Refining a minibinder against a gp53-like domain

The starting design is a 93-residue minibinder that lays its fourth strand along a strand of its target, a gp53-like domain-containing protein from Enterobacteriaceae, and rests two helices on a neighboring hydrophobic surface.

Target sequence: MSSFQSSASTSGYACLPSGIIFQWGLLTSSSKYNFNFPVVFPNKVFILIGMAHTTDTADVSFFSMVNGYAKNNSSAYLASVKVVQGDSQYHDRSIMWLAIGC

Starting binder sequence: MAEFIKRFLKDAIEFIEENPEIAKIDGEKDFSFKDGKVRVFADKKDEKKVIFNKQFLDKDGNVLNSIFMEFEIEALKKEFLEELIEGVDEIFN

Predicted starting complex, target first:
């Protein structure tokens, strides 16, 4: 795939001339997200990154550990888990994500 | 958006620099930070992928924040990640 087009607003994708593709977005209103990338990576997902997104100042009781994996070249799973004193449970939190591949 | 993406890539470089044997890490590794600690959890999922979770913990062991990262092992190289950081400037400039 060879494209220089990008979606430049709040989420989207962009392709570099080298063939590297950056894709990003924000997942909201759940604790577990099965989602599709804006475009399919033709070859491989190199990097998947996720971080819990908070809109305000840190309230330590609302911070979350993010976990997940790229399922294939077109989709991924990300989830937010609250971890307090060794106990863990799924906890609704928005997740900002980035995937990079080719 | 650019600063968000670059921070993630710089955090990955920091992980490589702080853990030069990172392709061989299996399990947790903790560092001191302020009144708590920073935990780097690294798990070699299979021969091709490594998961890192950089966690900021308070003195009671609660996770204040974390960054999840999953890498193809071959992408876990400083020079490659630096090229990606430059690519961010091309995309968003």
């Amino acid at each position: 795939m060879s494209s220089f087009q990008s979606s430049a607003s709040t989420s989207g994708y962009a392709c570099l001339p080298s063939g590297i593709i950056f894709q990003w977005g924000l997942l909201t209103s759940s604790s577990k997200y099965n989602f599709n990338f804006p475009v399919v990576f033709p070859n491989k997902v190199f990097i998947l990154i996720g971080m819990a997104h908070t809109t305000d100042t840190a309230d330590v009781s609302f911070f979350s550990m993010v976990n997940g994996y790229a399922k294939n070249n077109s989709s991924a799973y990300l989830a937010s888990v609250k971890v307090v004193q060794g106990d863990s449970q799924y906890h609704d939190r928005s997740i900002m994500w980035l995937a990079i591949g080719c | 958006m650019a600063e968000f993406i670059k921070r993630f890539l710089k955090d990955a470089i920091e992980f490589i620099e702080e853990n030069p044997e990172i392709a061989k890490i299996d399990g947790e590794k903790d560092f001191s930070f302020k009144d708590g600690k920073v935990r780097v959890f690294a798990d070699k999922k299979d021969e091709k992928k490594v998961i890192f979770n950089k966690q900021f913990l308070d003195k009671d062991g609660n996770v204040l924040n974390s960054i999840f990262m999953e890498f193809e092992i071959e992408a876990l190289k400083k020079e490659f990640l630096e090229e990606l950081i430059e690519g961010v400037d091309e995309i968003f400039n």

All structures and effects on binding described here come from computation, not experiment.

Binder Phe68, Glu70 and Glu72 form backbone hydrogen bonds with target Gly50, Leu48 and Phe46, respectively. The binder's first helix covers target Ile49, Met51 and Leu98, and its second covers Ile20, Phe22 and Trp24. Each variant is made from, and compared with, the best design so far, called the incumbent. Substitutions always refer to the binder.

The first variant combines Phe68Tyr and Glu70Asp and is expected to be a much weaker binder. The tyrosine keeps the ring's contacts and adds hydrogen bonds to the backbone of target Gly68 and Tyr69, while the shorter aspartate stops packing against target Tyr69. New hydrogen bonds do not guarantee a gain, though neither substitution can be blamed alone.

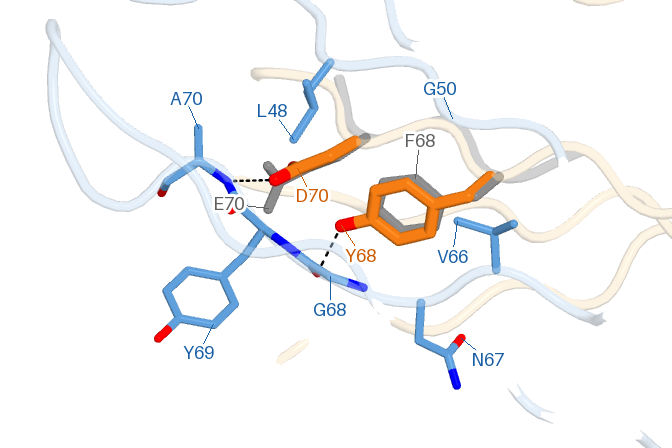
Phe68Tyr and Glu70Asp, with old side chains in gray, new ones in orange, and target residues including Leu48, Gly68 and Tyr69 in blue. Throughout, dashed lines are the polar contacts of just the one model drawn; the text goes by what most predictions agree on, which may be fewer bonds.

With Leu84Gly, predicted binding is greatly reduced. The leucine reaches from the second helix to target Ile20, Phe22 and Ile100, and without it the binder cannot be placed reliably. Glycine probably both empties a hydrophobic contact and loosens the helix.

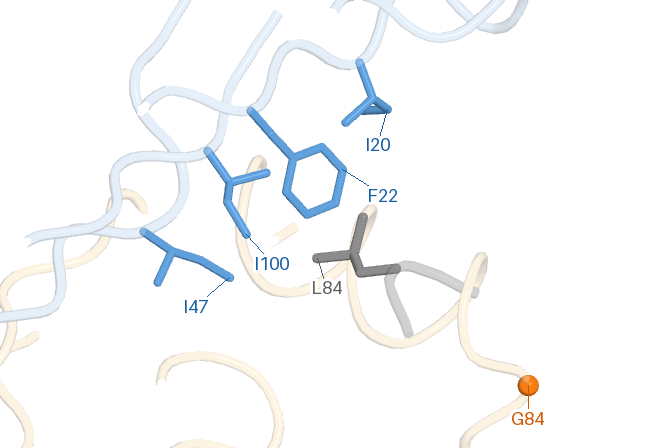
Leu84Gly, overlaid on the earlier pose, near target Ile20, Phe22 and Ile100.

Phe71Ile comes out ahead in the prediction and becomes the incumbent. Both side chains lie against target Ile47 from the fourth strand. Nearby, binder Met69 now also reaches that isoleucine and binder Glu72 gains a salt bridge with target Lys44, although the first helix loses some packing. A smaller, beta-branched residue, well suited to strands, may let the two chains settle together.

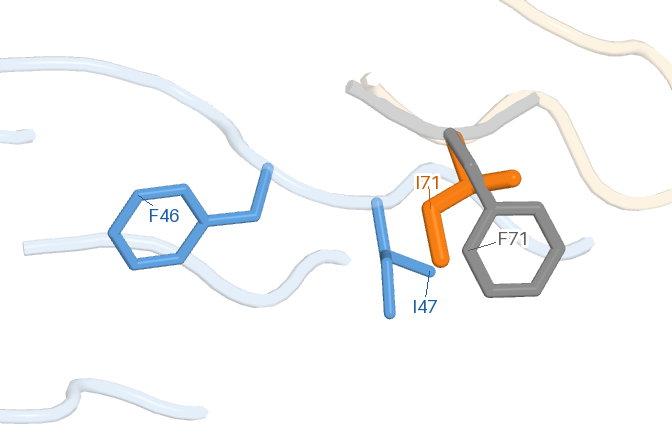
Phe71Ile beside target Phe46 and Ile47.

Pairing Phe68Glu with Glu83Asp is computed to be highly unfavorable. The ring's packing against target Val66, Asn67, Gly68 and Leu78 gives way to glancing contacts, and the backbone bond to target Gly50 disappears. Binder residue 83, in the second helix, had only a marginal contact to lose, so a charge in the ring's largely nonpolar site is the likelier cause.

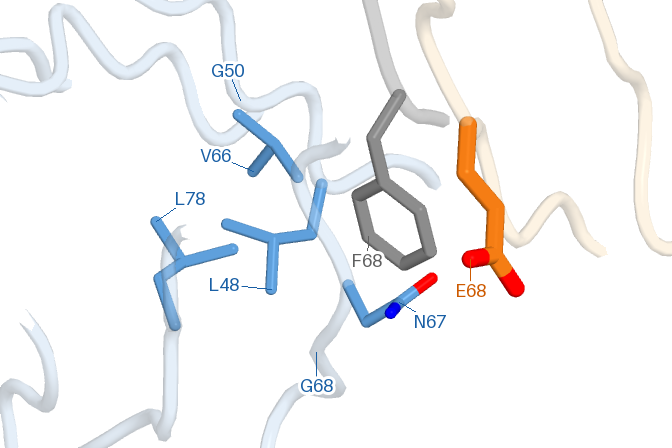
Phe68Glu among target Leu48, Gly50, Val66 and Leu78.

Glu72Pro is expected to give a weaker binder. Proline rests against target Phe46 but gives up both the backbone bond to that residue and the salt bridge with target Lys44. Lacking a charge and an amide hydrogen, it seems poorly equipped for this end of the paired strand.

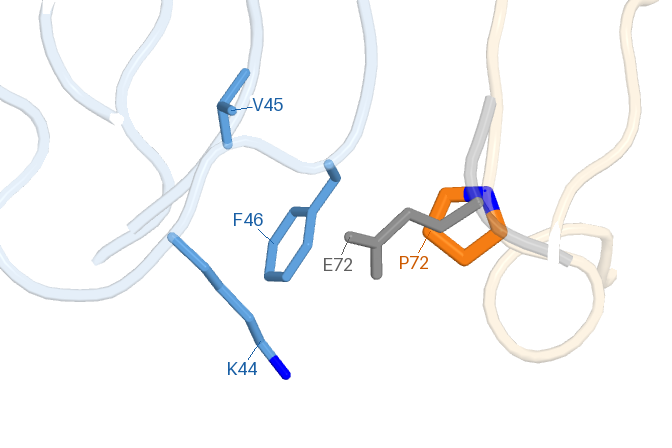
Glu72Pro beside target Lys44, Val45 and Phe46.

When Leu64Ile and Ser66Val are made together, predicted binding is improved, and both join Phe71Ile in the incumbent. Binder residue 64 merely brushes the target before and after. Residue 66 trades hydrogen bonds to the backbone of target Ser64 and Val66 for packing against target Met65. Both new residues favor strand geometry, which may help, but their contributions cannot be separated.

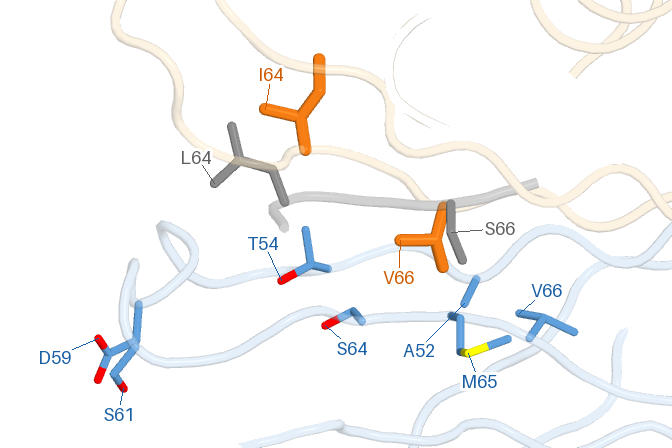
Leu64Ile and Ser66Val near target Thr54, Ser64, Met65 and Val66.

Glu70Tyr comes out behind in the prediction. The backbone bond to target Leu48 survives, and the ring lies against target Leu48 and Tyr69, but the hydrogen bond to the backbone of target Ala70 is gone. The bulky ring may fit this site poorly despite its added packing.

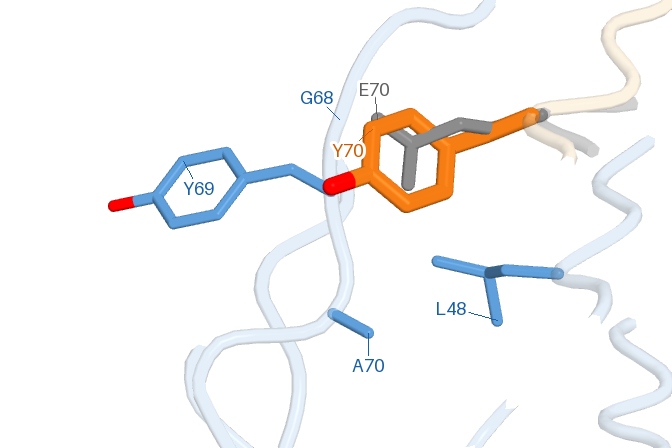
Glu70Tyr beside target Leu48, Tyr69 and Ala70.

Glu70Gln leaves predicted binding essentially unchanged, so the incumbent stays. Glutamine keeps the pairing with target Leu48 and exchanges the contacts with target Tyr69 and Ala70 for a hydrogen bond to the backbone of target Gly68. Neither the negative charge nor the Ala70 bond appears essential.

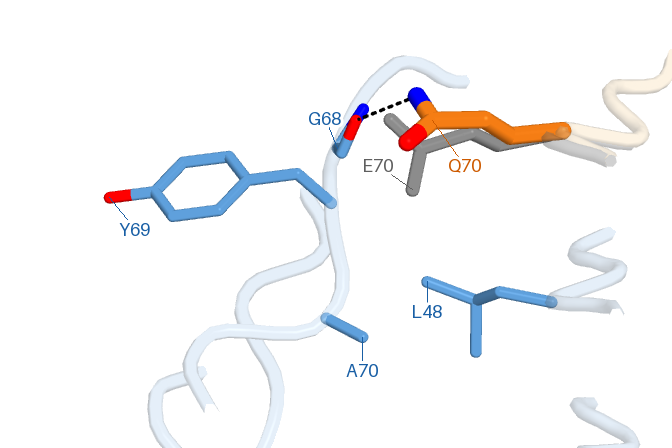
Glu70Gln beside target Leu48, Gly68 and Ala70.

Asn53His, in the binder's third strand, comes out about level in the prediction and is not kept. Histidine preserves the contact with target Met65 and adds hydrogen bonds to target Asn67 and the backbone of Val66. Such bonds may only repay the cost of taking polar groups away from water.

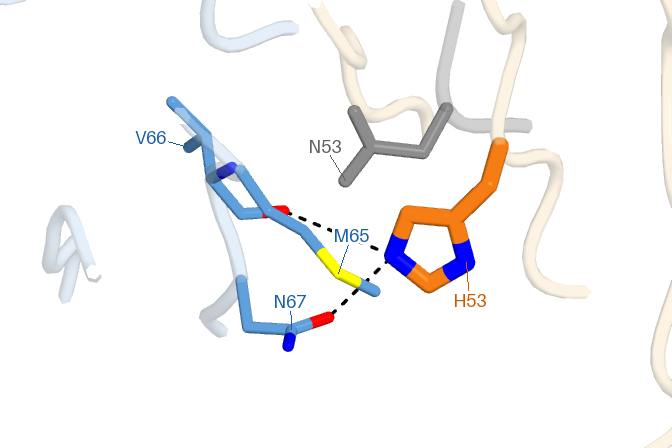
Asn53His near target Met65, Val66 and Asn67.

The Ile71Trp variant is expected to be a far weaker binder. Tryptophan still meets target Ile47, but binder Glu70 loses its bond to target Ala70, and the first helix's contacts around target Met51 rearrange. Together with the earlier gain from replacing phenylalanine, this suggests that position 71 accommodates large rings poorly.

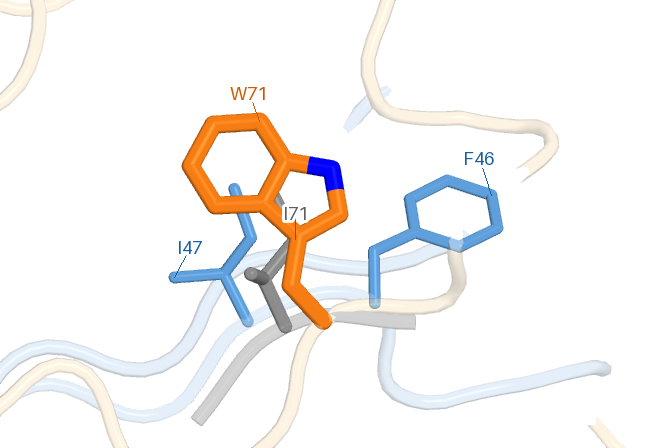
Ile71Trp beside target Phe46 and Ile47.

Asn65Asp is computed to be unfavorable. This fourth-strand asparagine only grazes target Met51, Ala52 and Thr54, whereas aspartate forms a hydrogen bond with target His53. Elsewhere, binder Phe4 loses its packing against target Met51, as does binder Phe68 against target Leu48. Those losses may outweigh the new bond.

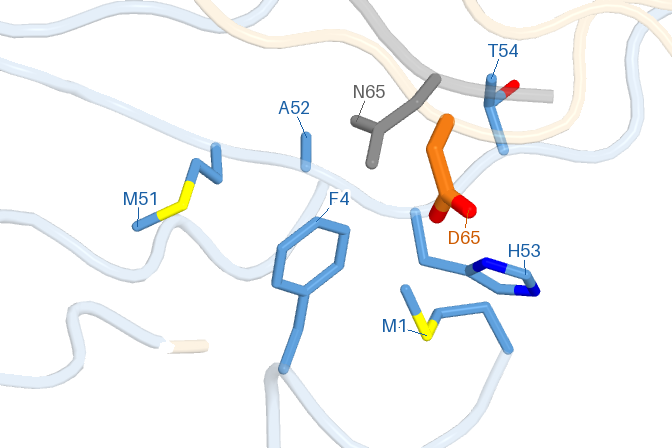
Asn65Asp near target Met51, Ala52, His53 and Thr54.

Phe68Val with Phe80Trp falls far behind in the prediction. Valine retains only target Val66 among the ring's partners, and the backbone bond to target Gly50 is lost. In the second helix, tryptophan covers target Ile20 and Phe46 just as phenylalanine did. An underfilled site at position 68 is the plausible cause, though the pair does not prove it.

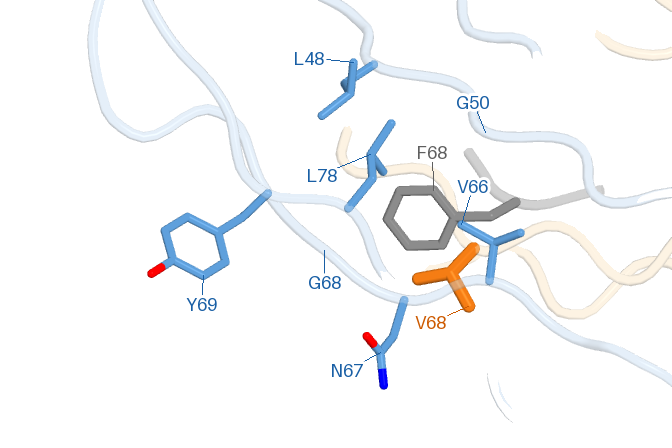
Phe68Val among target Leu48, Gly50, Val66 and Leu78.

With Glu70Ser, predicted binding is about the same, and the incumbent is retained. Serine drops the contacts with target Tyr69 and Ala70 but keeps the backbone bond to target Leu48, so a long side chain seems dispensable here. Binder Glu72 also loses its salt bridge, while binder Lys45 gains a bond to the backbone of target Lys71.

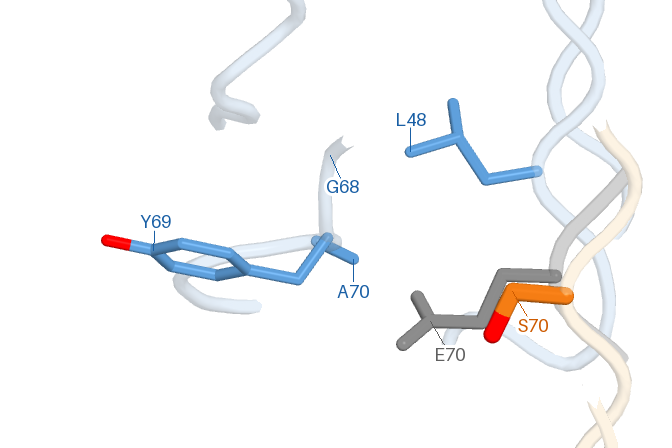
Glu70Ser beside target Leu48, Tyr69 and Ala70.

Ile67Val is computed to be favorable and is carried forward into a new incumbent. Either side chain sits against target Met51 from the middle of the fourth strand. Valine keeps the beta branch with one carbon fewer and may fit more comfortably, but the contacts themselves do not explain the gain.

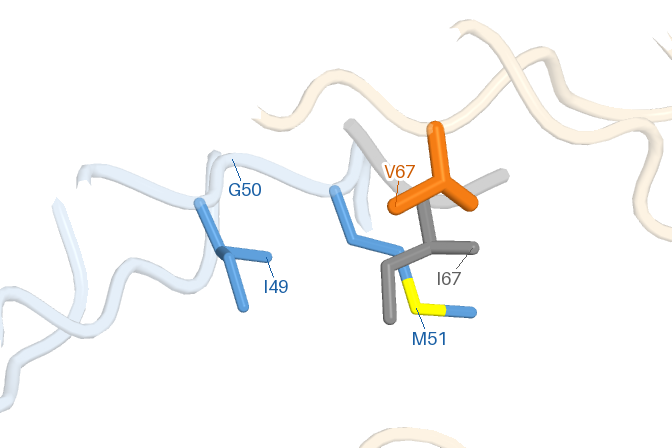
Ile67Val beside target Ile49, Gly50 and Met51.

Val63Asn makes no appreciable difference to predicted binding and is set aside. From the loop before the fourth strand, both residues touch target Phe63, which suggests that this contact does not require a hydrophobic side chain.

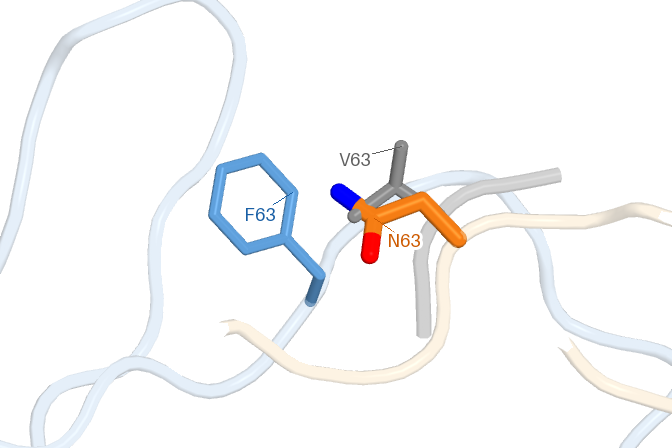
Val63Asn next to target Phe63.

Asn65Ala reduces predicted binding. In the current incumbent, the asparagine forms hydrogen bonds with target Thr54 and the backbone of Ala52, while alanine makes only faint contact. Neighboring binder residues find new backbone partners but lose contacts with target Val60, Phe63 and Ser64. Since aspartate also fell behind, the neutral amide, which can both donate and accept hydrogen bonds, may help position this segment.

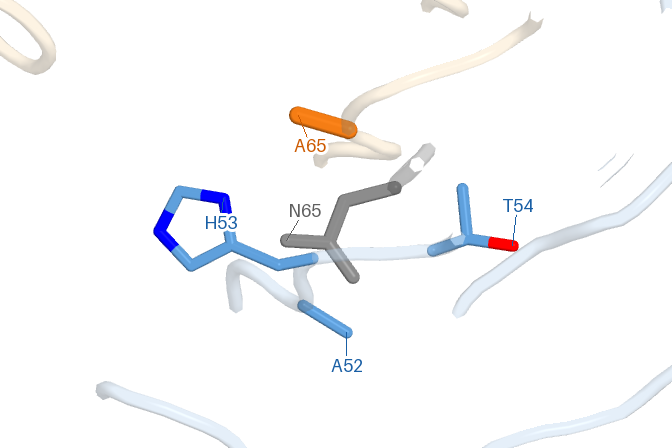
Asn65Ala near target Ala52, His53 and Thr54, with the old binder overlaid on the new pose.

The Val66Phe variant is expected to bind more weakly. The binder's valine lies against target Phe63 and Met65 and makes backbone bonds with target Ser64 and Val66. Phenylalanine still touches target Met65, but its backbone pairs with target Ala52 instead. The larger side chain appears to disturb the local strand pairing.

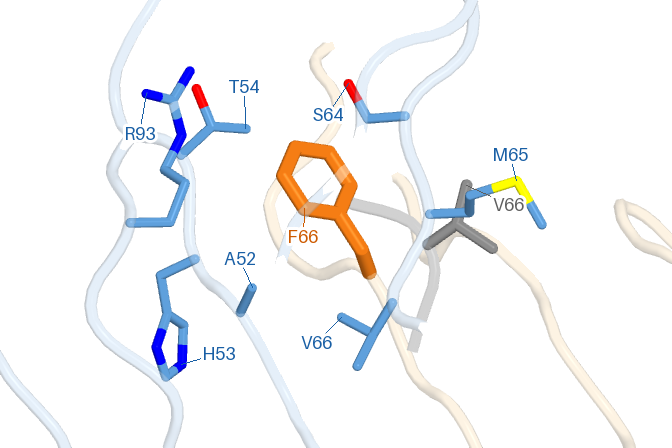
Val66Phe near target Ala52, Ser64, Met65 and Val66, with the old binder overlaid on the new pose.

For Glu70Asp combined with Ile71Tyr, predicted binding is sharply reduced. The binder shifts on the target: residue 70 loses its backbone bond to target Leu48, and residue 71 leaves target Ile47 for Val45 and Phe46. This fits the poor showing of rings at position 71, although aspartate, never tried alone at position 70, may contribute.

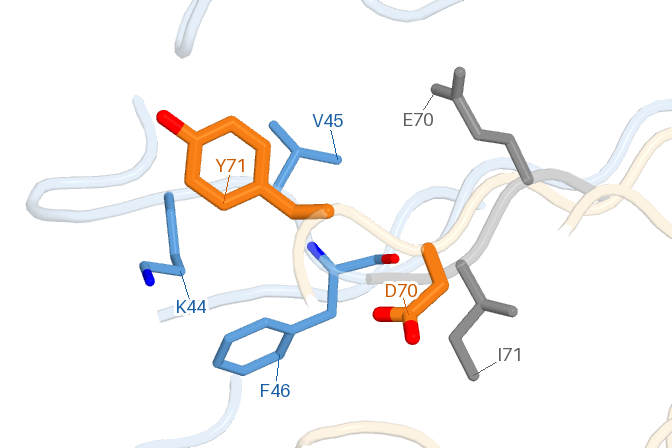
Glu70Asp and Ile71Tyr near target Lys44, Val45 and Phe46, with the old binder overlaid on the new pose.

Val66Leu comes out behind in the prediction. Like phenylalanine, leucine keeps target Met65, loses target Phe63 and moves its backbone pairing to target Ala52. Hydrophobicity alone seems insufficient here, and valine's small size and beta branch probably matter.

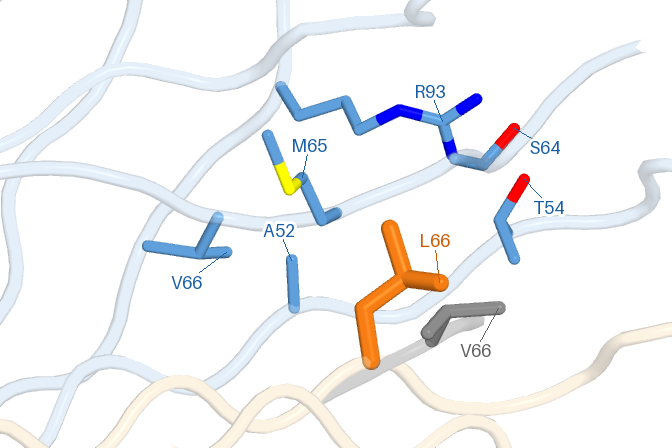
Val66Leu near target Ala52, Thr54, Ser64 and Met65, with the old binder overlaid on the new pose.

The best design overall carries Leu64Ile, Ser66Val, Ile67Val and Phe71Ile, all in the fourth strand. It is expected to be a much stronger binder than the starting design, and its interface is modelled with confidence.

Final binder sequence: MAEFIKRFLKDAIEFIEENPEIAKIDGEKDFSFKDGKVRVFADKKDEKKVIFNKQFLDKDGNVINVVFMEIEIEALKKEFLEELIEGVDEIFN

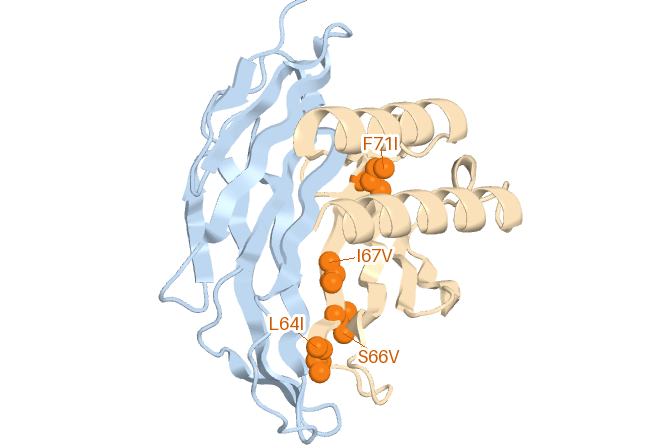
The final complex, with the target in pale blue, the binder in pale orange and the substituted side chains as orange spheres.

The predictions favor a binder whose fourth strand pairs with the backbone of target Phe46, Leu48 and Gly50, and also with target Ser64 and Val66. Along that strand they prefer compact, beta-branched side chains: valine at 66 against target Met65, valine at 67 against target Met51 and isoleucine at 71 against target Ile47. They also support keeping two hydrophobic anchors. Binder Leu84 covers target Ile20, Phe22 and Ile100, and binder Phe68 sits among target Leu48, Val66 and Leu78, although the evidence for Phe68 comes only from paired substitutions.

Among the binder's polar positions, the predictions favor asparagine at 65 and glutamate over proline at 72, while position 70 accepts glutamate, glutamine or serine. They argue against aromatic rings at 66, 70 and 71, leucine at 66, glycine at 84, and small or polar replacements at 68. Extra hydrogen bonds or bulk do not reliably improve predicted binding to this target, which appears to reward side chains that fit without disturbing the strand pairing.